# Antibody Fv designs against esterase ybfF

The target is esterase ybfF from Gammaproteobacteria.

Target sequence: MNFVTSGQGEAVLLIHGLFGNLDNLKSLGQVLEANHQVIRIDVPNHGLSEHWTQMDYPSLAKAMVALLDKLKLERVHIVGHSMGGKIAMATALAYPERIISLVAADIAPVAYQPDMIWCLLP

Starting Fv, numbered sequentially along each chain: VH: QVQLQQPGAELVKPGASVKLSCKASGYTSPASSMNWVKQRPGQGLEWIGNIYPSFGIINYNEKFKRKATLTVDTSSSTAYMQLSSLTSDDSAVYYCVRMDAFRLEDVYWGQGTLVTVSA VL: DIVMTQAAPSVSVTPGESVSISCRSSKSLSYSDSPIRLYWFLQRPGQSPQLLIYRASDRASGVPDRFSGSGSGTAFTLRISRVEAEDVGVYYCLQTFTGRHTFGAGTKLELK

Predicted complex (target, then binder):
Amino acid sequence: MNFVTSGQGEAVLLIHGLFGNLDNLKSLGQVLEANHQVIRIDVPNHGLSEHWTQMDYPSLAKAMVALLDKLKLERVHIVGHSMGGKIAMATALAYPERIISLVAADIAPVAYQPDMIWCLLP
Amino acid sequence: QVQLQQPGAELVKPGASVKLSCKASGYTSPASSMNWVKQRPGQGLEWIGNIYPSFGIINYNEKFKRKATLTVDTSSSTAYMQLSSLTSDDSAVYYCVRMDAFRLEDVYWGQGTLVTVSA
Amino acid sequence: DIVMTQAAPSVSVTPGESVSISCRSSKSLSYSDSPIRLYWFLQRPGQSPQLLIYRASDRASGVPDRFSGSGSGTAFTLRISRVEAEDVGVYYCLQTFTGRHTFGAGTKLELK
Repeated sequence: MNFVTSGQGEAVLLIHGLFGNLDNLKSLGQVLEANHQVIRIDVPNHGLSEHWTQMDYPSLAKAMVALLDKLKLERVHIVGHSMGGKIAMATALAYPERIISLVAADIAPVAYQPDMIWCLLP
Repeated sequence: QVQLQQPGAELVKPGASVKLSCKASGYTSPASSMNWVKQRPGQGLEWIGNIYPSFGIINYNEKFKRKATLTVDTSSSTAYMQLSSLTSDDSAVYYCVRMDAFRLEDVYWGQGTLVTVSA
Repeated sequence: DIVMTQAAPSVSVTPGESVSISCRSSKSLSYSDSPIRLYWFLQRPGQSPQLLIYRASDRASGVPDRFSGSGSGTAFTLRISRVEAEDVGVYYCLQTFTGRHTFGAGTKLELK
């Protein structure tokens, strides 16, 4: 999974919305990096990250934690916009011990559909 | 007002499977979970697992992950737990419990289903 | 997995007096300003459990103020003052700090 990191301190993971990439959150990252280690990612099937044939919230949550393990980060703040907000929520629900705090911005109520996450590639 | 409806009892044979239901009504949120809890006669509470229907996130107690399968039918607001390969050790009361990961005060218990496994 | 230990399988108390019930976790449930994900439940004979305390110290709606919870880190206490006959039952702690939740073994409250 493609990512960039900047700053030092308590870690914050930033997750972009549908059809986005890690550059969509660059301005927020620049504000946060003054006091935090900021990690911005490309969600699978976006930006420079790997392509998946099947995307679902359990798999996305597992991928978030796999990145935290690779970076040796035990606990992080997590911030997601739109689709990224839903991924952030799913990660916090599946792995609550890894998440210090959660911000899920600009998300609609989740529709109940079996294991379906829309990924509309350009 | 949140309410959880469970059947009172199930009588099943060793080696069979049973699918327990928990019909929910009332308010819910994306962070709502349905939890399942086992209590053998005269014994304590054991957490089996939970499901977050909004995300398909399912957590299992390691002891039960090859015994129990958790699902939800969102159209009927009914959670299910299937218990497979039943033995006498599976004879217990099984509660469904609705919780919320962000509103910790939101805890609601069903009345429990007594499962009896006998030849 | 986090082990929750209630060392006393039972406690006896004279009606009108106070009792404390202990619960310990194998790992700290405290982190920074995050809510402490620890619950206390009472199961009266023949009934489903009911919520008494959430966030280690917050009373659930309708629970009398003679029930109080305290603690942080790995050590938690439920205190019951002016014990009444309706308080008889089994008290369980539960952690939801991890995705795999765990109960303590329970502590039975009996009247002398």

Every structure and binding outcome here is a prediction drawn from a modeled interface, not a measurement.

## 1. Heavy-chain Y52G

Heavy-chain Y52G, in CDR-H2, ranks worse than the start, which remains the working design. The tyrosine lies against L93 on a target helix, whereas glycine makes no steady contact. Heavy-chain I57 picks up target A90 and L93, and heavy-chain N59 hydrogen-bonds to the L93 backbone, but these gains apparently cannot replace the ring.

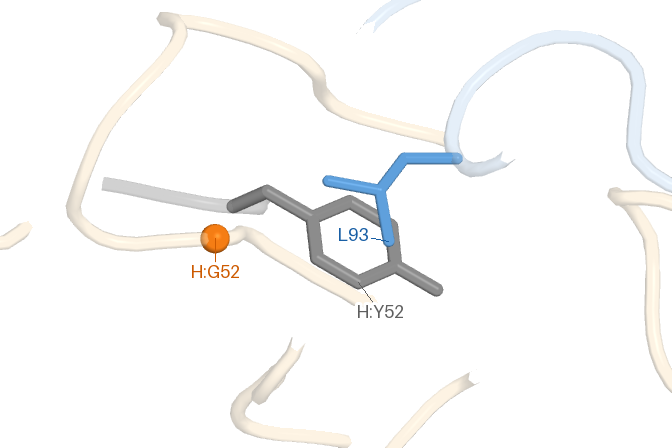
Heavy-chain Y52G beside target L93, with the old side chain gray, the new one orange and the target blue. Each close-up shows one of several predicted models, with close polar atoms joined by dashes; only those that persist from model to model count as bonds in the text.

## 2. Light-chain D33Y

Light-chain D33Y, in CDR-L1, is predicted to be neutral and is not kept. The aspartate has no steady partner, while the tyrosine reaches target I100. Heavy-chain P30 also meets target M89, but light-chain Y31 lets go of I100, so the change may amount to trading one hydrophobic contact for another.

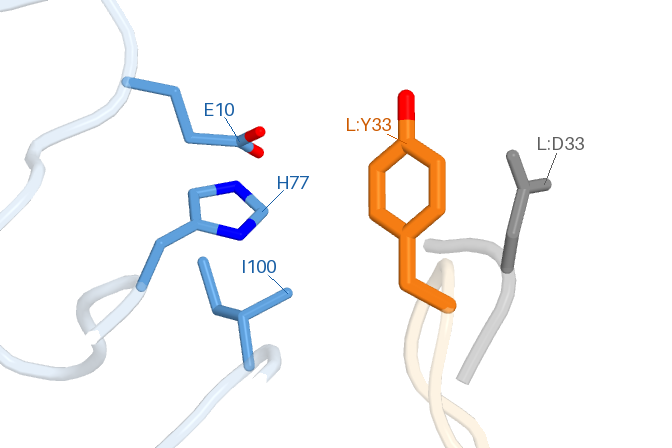
Light-chain D33Y with target E10, H77 and I100.

## 3. Heavy-chain F55K

With heavy-chain F55K, in CDR-H2, predicted affinity falls sharply, and the substitution is dropped. The phenylalanine nestles among the target's helical residues Y57, K86, M89, A90 and L93. The variant cannot be placed reliably, but a positive charge plausibly suits neither this largely nonpolar patch nor nearby K86.

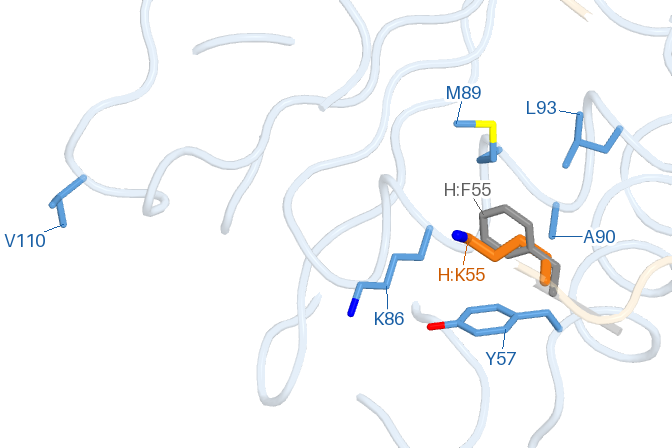
Heavy-chain F55K with target Y57, K86, M89, A90 and L93.

## 4. Heavy-chain S54D/F55Y

Heavy-chain S54D/F55Y ranks about level with the working design, which stands. Position 54 has no steady target contact as serine or aspartate, and Y55 keeps the phenylalanine's partners. The patch seems to tolerate an added hydroxyl on the aromatic ring.

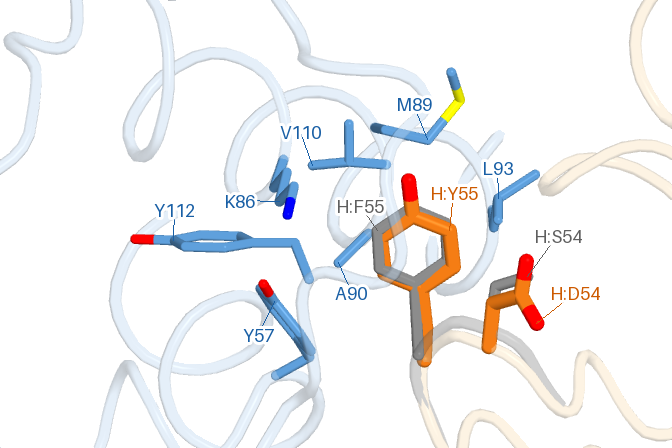
Heavy-chain S54D/F55Y with target residues including Y57, K86, M89, A90 and L93.

## 5. Heavy-chain F55Y / light-chain Y31K

Pairing heavy-chain F55Y with light-chain Y31K leaves predicted affinity about the same, and neither is kept. Y55 again holds the helical patch. In CDR-L1, Y31 rests against target R75 and I100; lysine keeps R75, loses I100 and hydrogen-bonds to the backbone of target P96 and I99. The pose shifts, bringing light-chain F97 into a backbone hydrogen bond with target E97 and light-chain T98 against the same residue. Gains and losses may cancel.

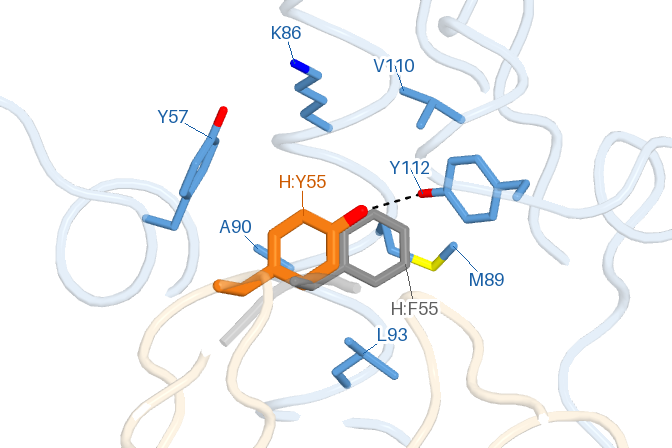
Heavy-chain F55Y with target residues including Y57, M89, L93 and Y112.

## 6. Heavy-chain A101G / light-chain S30T

Heavy-chain A101G with light-chain S30T ranks higher and becomes the working design. Position 101, in CDR-H3, only grazes target L93 before and after, and position 30, in CDR-L1, has no steady contact either way.

The pose shifts, however: heavy-chain A31 meets target L93, heavy-chain F102 gains target A92, and heavy-chain I57 exchanges target P58 for A90. A smaller, more flexible glycine could let the heavy chain settle against the helix, though neither substitution is tested alone.

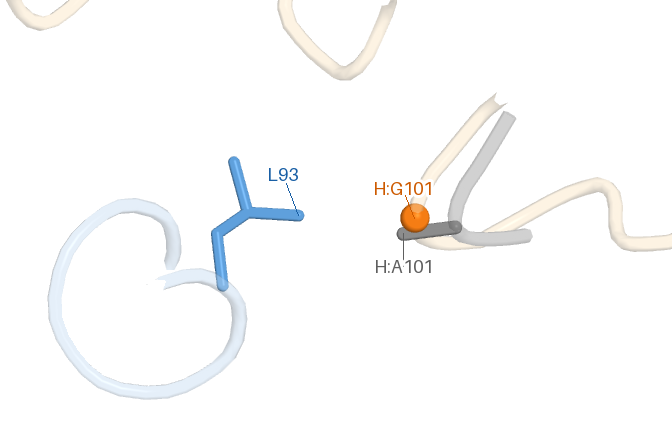
Heavy-chain A101G beside target L93.

## 7. Heavy-chain D100N

Predicted affinity rises with heavy-chain D100N, in CDR-H3, and the substitution joins the working design. Neither side chain contacts the target steadily, so removing the charge presumably acts indirectly.

As the pose shifts, light-chain Y31 leaves target I100 and hydrogen-bonds to target E74, and light-chain S34 loses its bond to the I100 backbone. Light-chain D33 forms a salt bridge with target R75 while also nearing the like-charged target E10. Which of these changes matters is unclear.

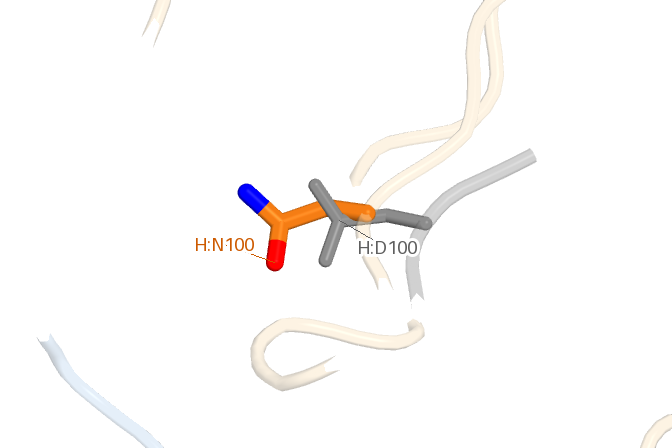
Heavy-chain D100N, with no target residue near enough to draw.

## 8. Heavy-chain G101N / light-chain D33W

Heavy-chain G101N with light-chain D33W ranks far lower and is discarded. Asparagine presses on target L93, which glycine only brushes. Tryptophan finds no steady partner, giving up the aspartate's salt bridge to target R75 and its contact with I100.

In the shifted pose, light-chain Y31 and S34 return to I100, but heavy-chain A31 loses L93 and heavy-chain F102 loses target A92 and Y112. Bulk at position 101 may push the heavy chain out of place, although the two substitutions' effects cannot be separated.

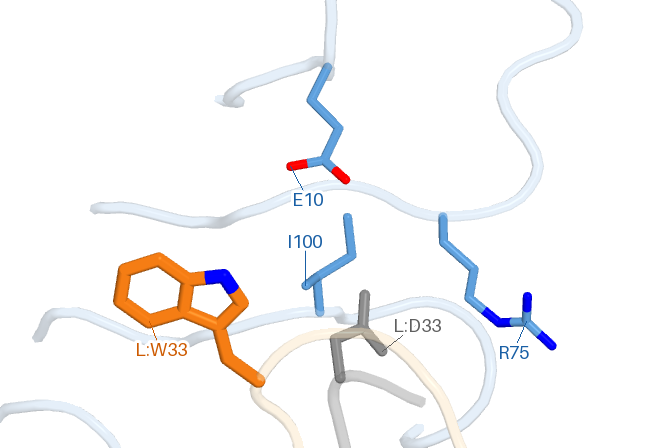
Light-chain D33W with target E10, R75 and I100.

## 9. Light-chain T96I

Light-chain T96I, in CDR-L3, is predicted to be neutral, leaving the working design unchanged. Threonine and isoleucine both just skim target P96, so the extra hydrophobicity probably has little to act on.

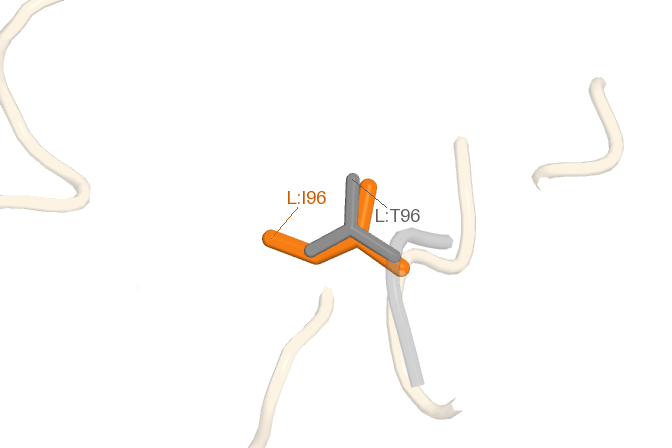
Light-chain T96I, with no target residue within drawing range.

## 10. Heavy-chain I57E / light-chain T98F

Heavy-chain I57E with light-chain T98F is expected to hurt badly and is set aside. In the working design, I57 in CDR-H2 covers target A90 and A94, and T98 in CDR-L3 lies against target E97. The variant yields no trustworthy pose. Placing a carboxylate against alanines is a plausible cost, but the bulky phenylalanine could also contribute.

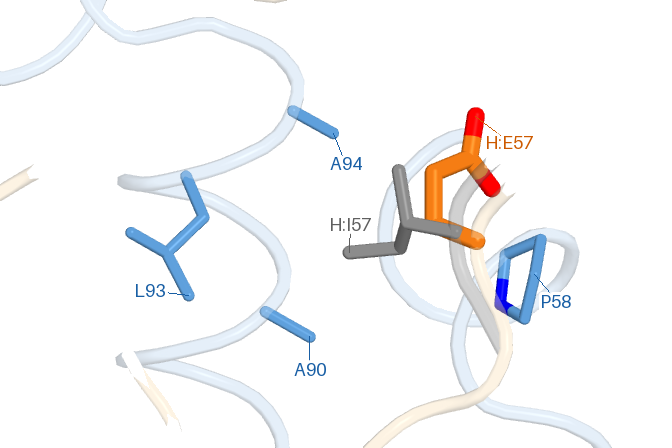
Heavy-chain I57E, laid onto the earlier design's pose, with target P58, A90, L93 and A94.

## 11. Heavy-chain F102A

Heavy-chain F102A, in CDR-H3, ranks far worse and is not kept. The phenylalanine sits among target M89, A92, L93, L102 and Y112, while alanine only brushes target I117. Leaving that hydrophobic site unfilled is the likely cost.

The light chain also rearranges. Its Y31 and D33 lose their bonds to target E74 and R75, its Y31 and S34 return to target I100, and its F97 forms a backbone hydrogen bond with target E97.

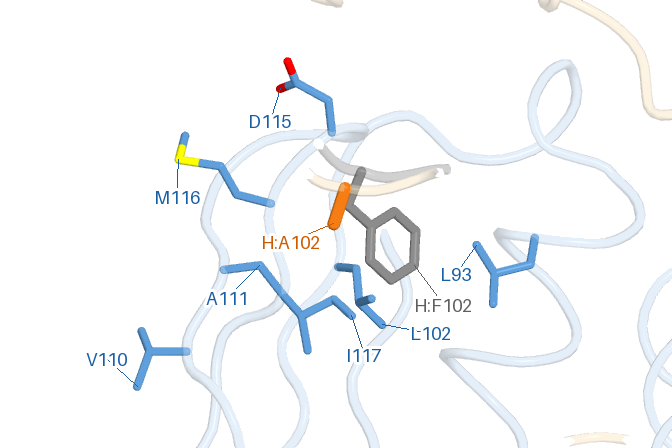
Heavy-chain F102A with target residues including L93, L102 and I117.

## 12. Heavy-chain F102G

Heavy-chain F102G is predicted to be strongly deleterious, so the working design stands. Glycine gives up the ring's hydrophobic contacts and scarcely reaches target D115. The pose shifts, bringing heavy-chain E105 near the like-charged D115 and again moving CDR-L1 from its bonds with target E74 and R75 toward I100. As with alanine, the missing ring is the simplest explanation.

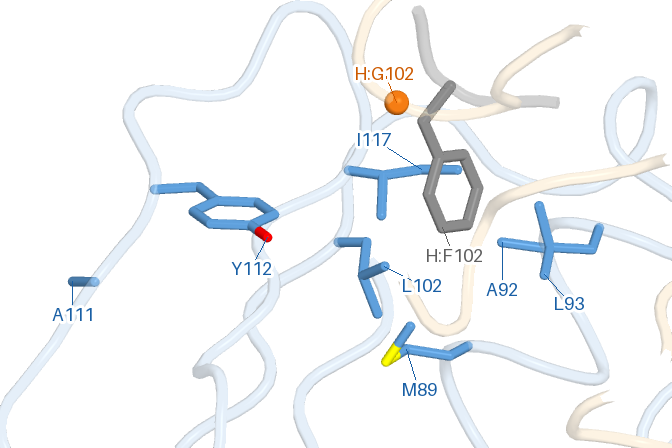
Heavy-chain F102G with target residues including M89, A92, L93, L102 and Y112.

## 13. Heavy-chain F55L / light-chain Y31D

With heavy-chain F55L and light-chain Y31D, predicted affinity falls steeply, and both are dropped. Beforehand, F55 fills the patch around target M89 and L93, while Y31 hydrogen-bonds to target E74 and leans on R75. No dependable pose emerges afterward. Leucine may cover the patch less well than a flat ring, and aspartate may repel E74, but neither effect is isolated.

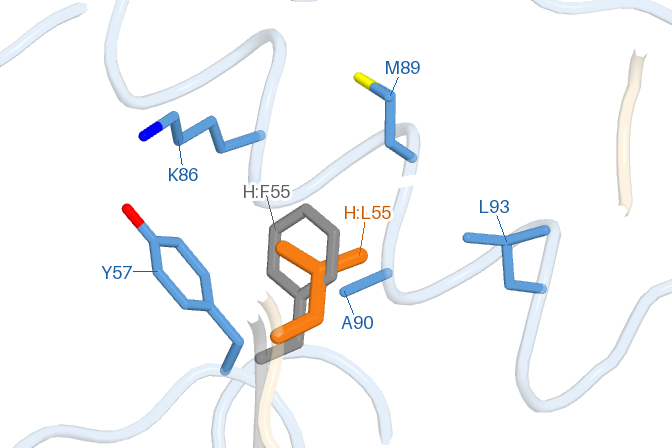
Heavy-chain F55L with target Y57, K86, M89, A90 and L93.

## 14. Light-chain F97S

Light-chain F97S, in CDR-L3, ranks about the same and is not adopted. The phenylalanine rests on target E97, whereas serine only skims target P96 and E97, so this ring seems dispensable.

Light-chain Y31 and S34 return to target I100 as the bonds to target E74 and R75 disappear, along with light-chain D33's approach to target E10. That this exchange carries no evident cost suggests it is not what drives the losses at heavy-chain 102.

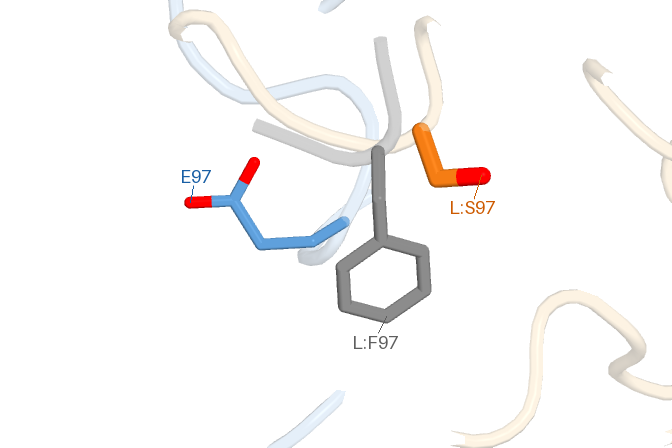
Light-chain F97S beside target E97.

## 15. Heavy-chain F102V

Heavy-chain F102V ranks lower and is not kept. Valine contacts target I117 instead of the site around target L93 and L102. The pose shifts, and the light chain trades bonds to target E74 and R75 for contacts with target I100 and the E97 backbone. The loss is milder than with alanine or glycine, consistent with valine retaining some hydrophobic bulk.

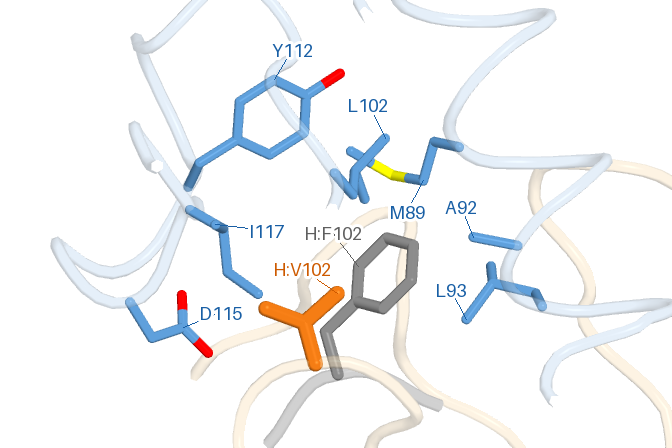
Heavy-chain F102V with target residues including M89, L93, L102, Y112 and I117.

## Final design

The best is design 7, carrying heavy-chain D100N/A101G and light-chain S30T. It ranks far better than the start, and its interface is predicted with confidence.

Final sequence: VH: QVQLQQPGAELVKPGASVKLSCKASGYTSPASSMNWVKQRPGQGLEWIGNIYPSFGIINYNEKFKRKATLTVDTSSSTAYMQLSSLTSDDSAVYYCVRMNGFRLEDVYWGQGTLVTVSA VL: DIVMTQAAPSVSVTPGESVSISCRSSKSLTYSDSPIRLYWFLQRPGQSPQLLIYRASDRASGVPDRFSGSGSGTAFTLRISRVEAEDVGVYYCLQTFTGRHTFGAGTKLELK

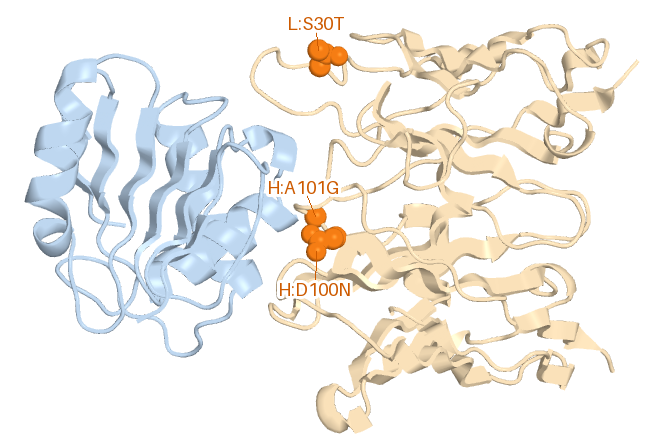
The final complex, with the target pale blue, the binder pale orange and the side chains that differ from the start as orange spheres.

## What this target wants

The predictions favor hydrophobic coverage of the target's helical surface from M89 to A94. Heavy-chain 55 does best with an aromatic ring, either phenylalanine or tyrosine, and heavy-chain 102 prefers phenylalanine to every smaller residue tried. Heavy-chain Y52 is worth keeping against target L93. A nonpolar heavy-chain 57 also appears suitable, though that evidence comes from a paired substitution.

The predicted gains come from residues with little or no direct contact, probably through the pose they allow: asparagine at heavy-chain 100, and glycine at heavy-chain 101 together with threonine at light-chain 30. Light-chain contacts with the target loops around R75, E97 and I100 look more interchangeable, with individual substitutions at light-chain 33, 96 and 97 making little difference.

The predictions argue against shrinking heavy-chain Y52 or F102 and against lysine at heavy-chain 55. More tentatively, they disfavor charge at heavy-chain 57 and added bulk at heavy-chain 101.